An exposed stretch of β-strand poses a mixed chemical problem: a binder has to cover hydrophobic side chains while satisfying the charges, amides and backbone groups right beside them. Here such a surface belongs to a poly A polymerase head domain-containing protein from Bacillales, and the binder is a nanobody. Every structure and every verdict on binding below is computed, and none has been measured.

Target sequence: MQRDNAIEFLGRFTDVEELEMLTVLSGLPSLSAAGPWLAGGAIRRTLIGMELESDFDFFFKNADQLVKFRKDIKSSGAKLINENEHAETYMKRIGSKDRLIQLVKMDFYETPEILLDSFDFSITQLAYDGTDLIFGKYTLWDLPRKKLTLHKLTYGVASMRRLIKYTQQGFTACAGTMKSILEAVVANPDVIQSDVKYVD

Starting nanobody: EVQLVESGGGLVQPGGSLRLSCAASGYTVSSNTNGWYRQAPGKGREFVAAISPKGRTAYADSVKGRFTISRDNSKNTVYLQMNSLRAEDTAVYYCAAILQEDPDTRYWGQGTQVTVSS

Numbering runs sequentially along each chain, without an antibody scheme. At the start, the nanobody's Y37, F47 and A50 cover the target's I81 and M91, and its D61 pairs with the target's K79. CDR3 reaches toward the target's R161 and K165. All changes are in the nanobody, and each variant is compared with the working design, the best so far.

The first variant is R56K in CDR2, where the arginine rests against the target's L80. By the model, it is far less likely to bind, and it is set aside. No reliable pose emerges. Lysine keeps the charge, so the length or flat guanidinium group of arginine may be what matters.

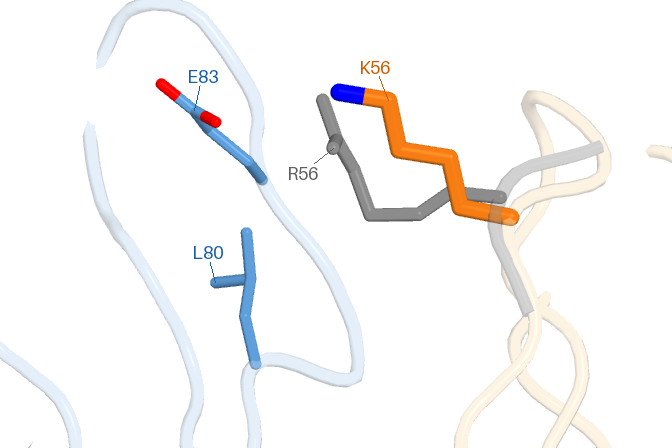
R56K beside the target's L80 and E83, with the old side chain gray, the new one orange and target residues blue. Each close-up shows one of several predicted models, with close polar atoms joined by dashes; a bond that most other predictions lack is treated as absent in the text.

R106Y changes a CDR3 arginine that hydrogen-bonds to the backbone of the target's E53 and lies against its L100. Predicted binding becomes much less likely, and the model cannot place the nanobody with confidence. Tyrosine may be unable to replace the backbone bond in this pose, or may fit the surface poorly.

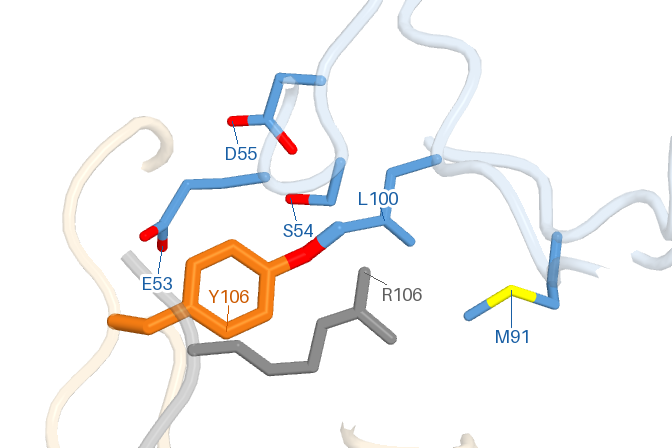
R106Y with the target's E53, D55, M91 and L100.

R56L puts a purely hydrophobic side chain in place of the arginine on the target's L80. The model finds this far less likely to bind and gives no dependable pose. With both lysine and leucine falling short, neither charge nor hydrophobicity alone seems to reproduce what arginine offers.

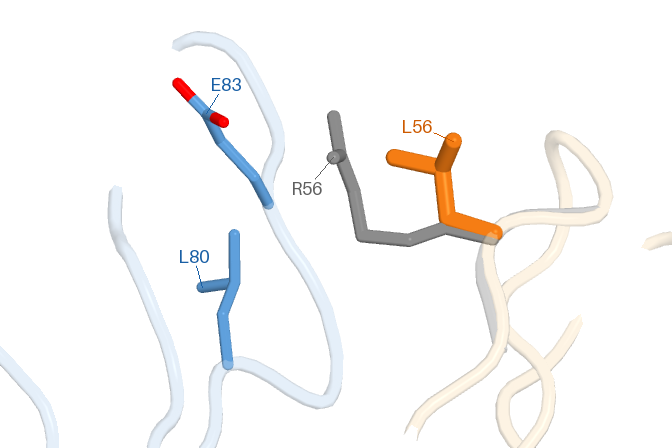
R56L, laid onto the earlier pose, near the target's L80 and E83.

S52T+A58D alters two small CDR2 residues. S52 only grazes the target's I81 and N82, and A58 its K79, L80 and I81. The pair is far more likely to bind, by the model, and becomes the working design.

T52 now sits against the target's L80 and E83, while D58 lies along K79 and L80 and hydrogen-bonds to the L80 backbone. The pose shifts: the nanobody's F47 gains the target's K79 but leaves M91 and D98, and its R56 approaches the like charges of R70 and K74. A closer grip on the strand probably outweighs those costs, though the credit cannot be divided between the changes.

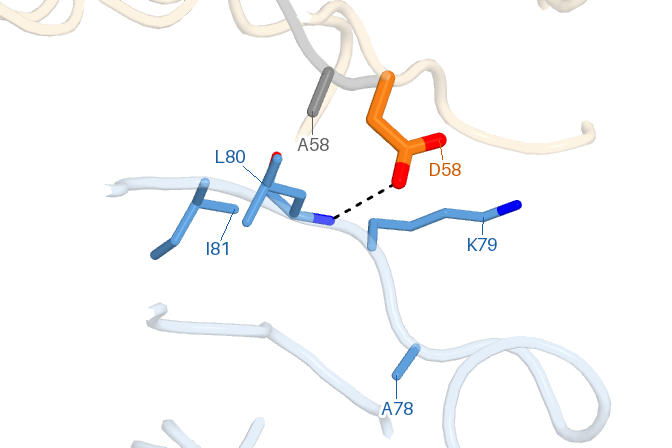
A58D against the target's A78, K79, L80 and I81.

In Y59F+D104Q, the CDR2 tyrosine bonds through its backbone to the target's K79, and the CDR3 aspartate sits near the target's similarly charged D55. The predicted chance of binding is about the same, so the working design stays. F59 keeps the bond, which needs no hydroxyl. Q104 merely brushes the target's K165 and D200, and the nanobody's E101 gains a backbone bond to R161. Removing the like-charge pairing brings no evident benefit in this combination.

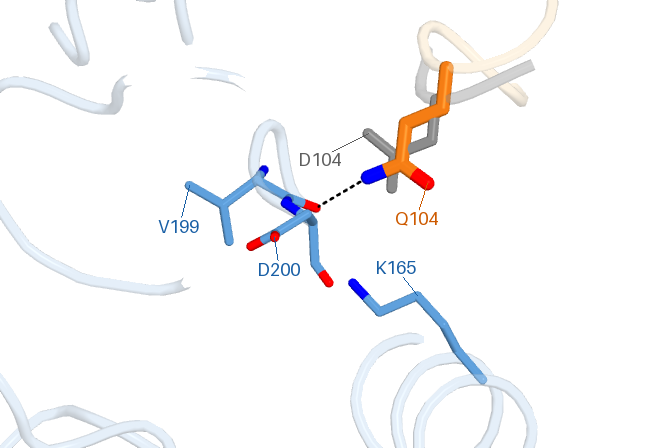
D104Q near the target's K165, V199 and D200.

P53D+R106W replaces a CDR2 proline that scarcely reaches the target's E83 and an arginine that, in the shifted pose, only skims the target's I81, M91 and L100. The model rates this variant more likely to bind, and both changes are carried forward.

D53 remains marginal, but W106 settles onto the target's I81 and L100. The nanobody's F47 recovers M91 and its backbone bond to the target's D98, and Q100 in CDR3 bonds to N82. R56 loses both its proximity to the target's R70 and a salt bridge to E88. The broad indole plausibly covers the hydrophobic patch well, although it is not tested alone. Tyrosine was tried here before the pose shifted, so the two rings are not directly comparable.

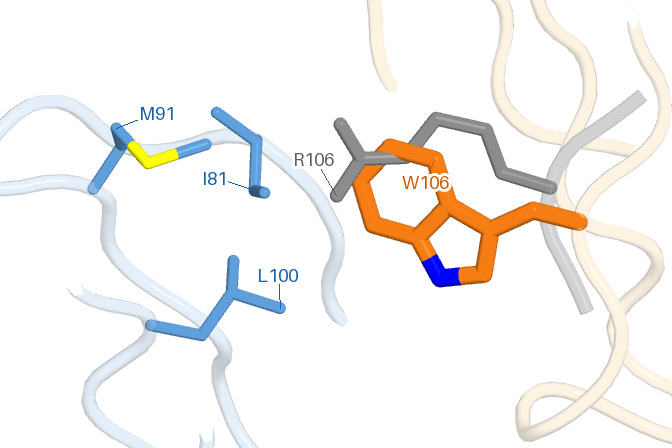
R106W with the target's I81, M91 and L100.

D58Y exchanges the aspartate that contacts the target's K79 and L80 and bonds to the L80 backbone. Binding is far less likely in the prediction, with no trustworthy pose. A large ring probably cannot fit this close to the strand while preserving that bond.

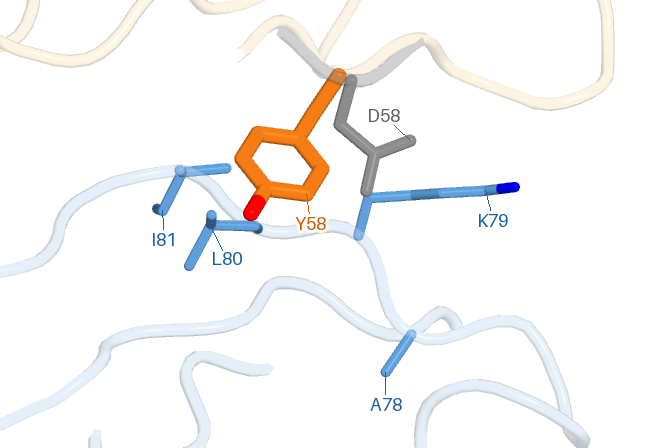
D58Y, laid onto the earlier pose, beside the target's A78 through I81.

K54L+D58T changes the same aspartate, together with a CDR2 lysine at the fringe of the target's E83. This variant is less likely to bind, according to the model. L54 finds no steady partner. T58 keeps the backbone bond and the K79 contact but no longer packs against L80, and the nanobody's T52 loses its packing on L80 and E83. The bond alone seems insufficient to keep CDR2 seated, though either change could be responsible.

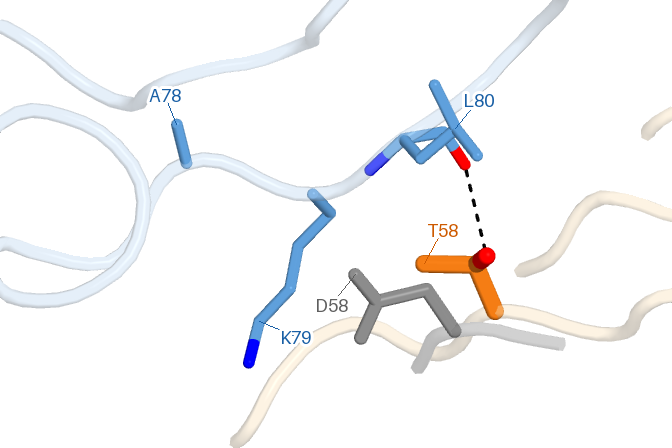
D58T next to the target's A78, K79 and L80.

T33S removes a methyl group from a CDR1 residue that touches and hydrogen-bonds to the target's N82. The modelled likelihood of binding rises, and S33 joins the working design. Serine makes the same contacts, so they do not explain the gain. A smaller side chain may simply position its hydroxyl more easily.

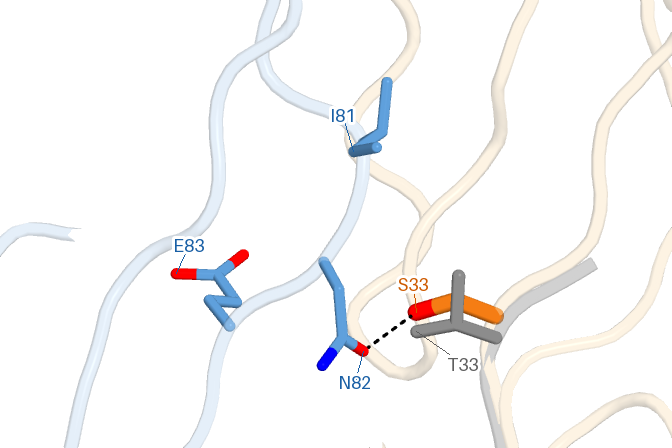
T33S beside the target's I81, N82 and E83.

D53H+Q100K replaces an aspartate now close to the target's acidic E83, and a glutamine that bonds to N82, N84 and the E83 backbone. The model judges the pair less likely to bind. H53 gains packing and a hydrogen bond to the E83 backbone, but K100 retains only packing and a backbone bond at N84. Glutamine both donates and accepts hydrogen bonds, whereas lysine's amine only donates, so the lost network may outweigh anything histidine adds.

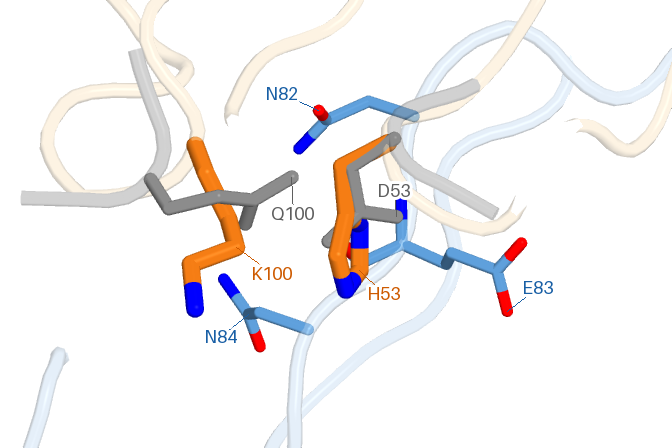
D53H+Q100K with the target's N82, E83 and N84.

I98N makes a polar residue of the CDR3 isoleucine that leans on the target's N82. The variant comes out far less likely to bind in the model. N98 does hydrogen-bond to N82, but the packing is gone. Isoleucine may shield the neighboring bonds from water or support the loop, and an extra bond apparently cannot compensate.

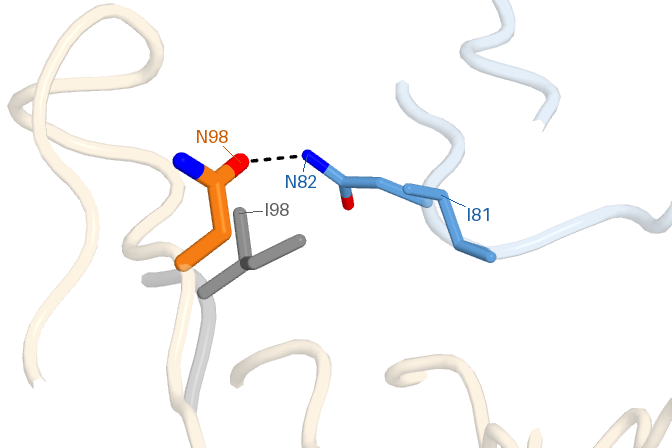
I98N near the target's I81 and N82.

I98D+E101H again replaces the isoleucine on N82, along with a CDR3 glutamate that hardly meets the target's K197. By the model, binding is much less likely. The nanobody's D98 bonds to N82, its H101 lies across N82 to N84 and bonds to N84, and its D102 pairs with K165. However, the pose shifts and the nanobody's Q100 loses its bonds to N82, E83 and N84. The new polar contacts appear to displace a better arrangement.

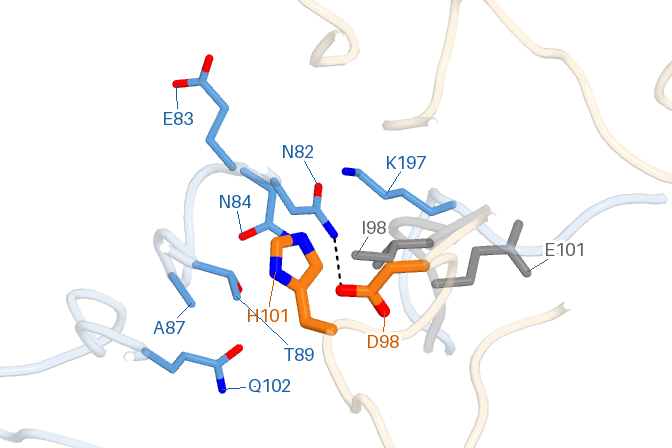
I98D+E101H near the target's N82, E83, N84 and K197, with the old binder laid onto the new pose.

T52N+Q100V changes the threonine that contacts the target's L80 and bonds to E83, plus the glutamine bonded along N82 to N84. The predicted chance of binding drops sharply, and no pose is convincing. Valine's side chain cannot hydrogen-bond and asparagine lacks threonine's methyl, so either change could be the cause.

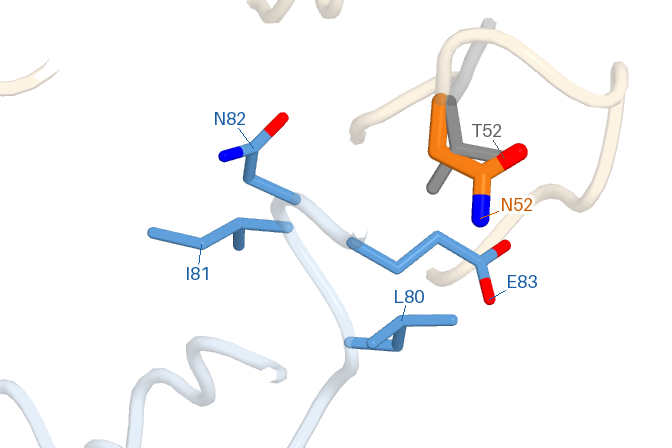
T52N, laid onto the earlier pose, by the target's L80 through E83.

D58T+Q100L alters the aspartate bonded to the target's L80 backbone and the glutamine bonded along N82 to N84. The model makes it far less likely to bind and settles on no reliable pose. Leucine is near glutamine's size but lacks its amide. That loss may matter, although D58T also featured in an earlier setback.

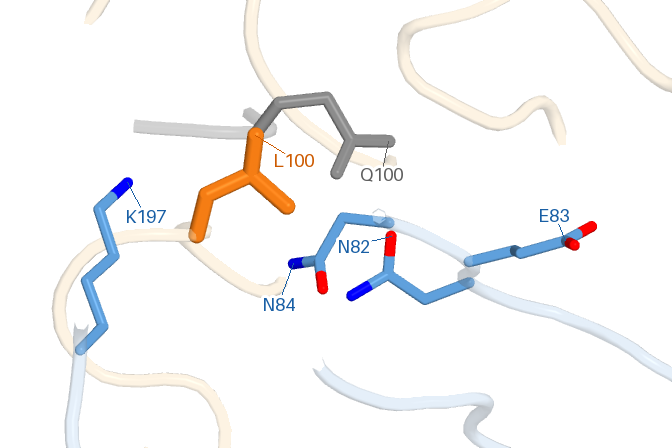
Q100L with the target's N82, E83, N84 and K197.

S33T+D58A restores two starting residues, replacing the serine on the target's N82 and the aspartate on K79 and the L80 backbone. This is far less likely to bind, by the model, and its placement is uncertain. Threonine has already ranked below serine here, and alanine cannot make the side-chain bond, so both probably contribute.

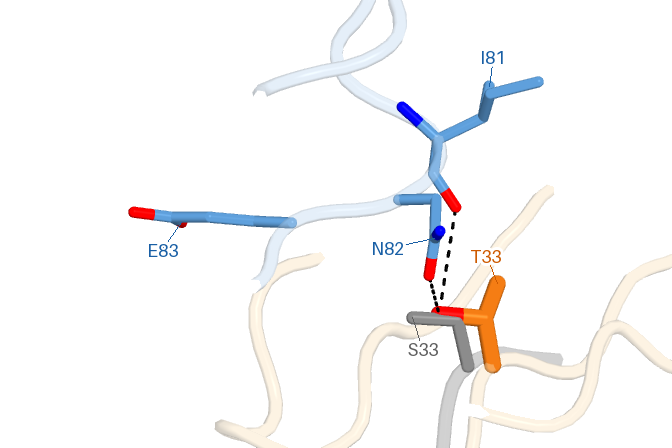
S33T beside the target's I81, N82 and E83.

The best design overall is T33S+S52T+P53D+A58D+R106W. It has a confidently predicted interface and is far more likely to bind than the start, by the model.

Final nanobody: EVQLVESGGGLVQPGGSLRLSCAASGYTVSSNSNGWYRQAPGKGREFVAAITDKGRTDYADSVKGRFTISRDNSKNTVYLQMNSLRAEDTAVYYCAAILQEDPDTWYWGQGTQVTVSS

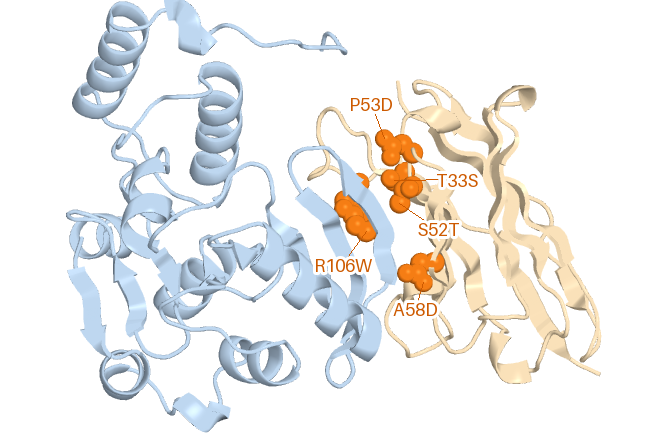
The final complex, with the target pale blue, the nanobody pale orange and the side chains that differ from the start as orange spheres.

The predictions favor a binder that follows the target from K79 to N84 and covers the adjoining I81, M91 and L100. On the nanobody, Y37, F47, A50 and W106 supply that hydrophobic cover. The K79 and L80 end suits a compact hydrogen-bond acceptor at 58, preferably aspartate, backed by the backbone of 59 and the D61 salt bridge. Threonine at 52 and arginine at 56 each bridge the target's L80 and E83. Around the target's N82, the model prefers a small hydroxyl at 33, isoleucine packing at 98 and a glutamine amide at 100, though 100 is only ever changed in pairs.

The predictions argue against bulk at 58, lysine or leucine at 56, polar residues at 98 and giving up the amide at 100. Like charges near the nanobody's D53 and D104 appear tolerable, and neither variant that removes one is predicted to bind better. Keeping the existing packing and bonds along the strand seems to count for more than adding new polar contacts.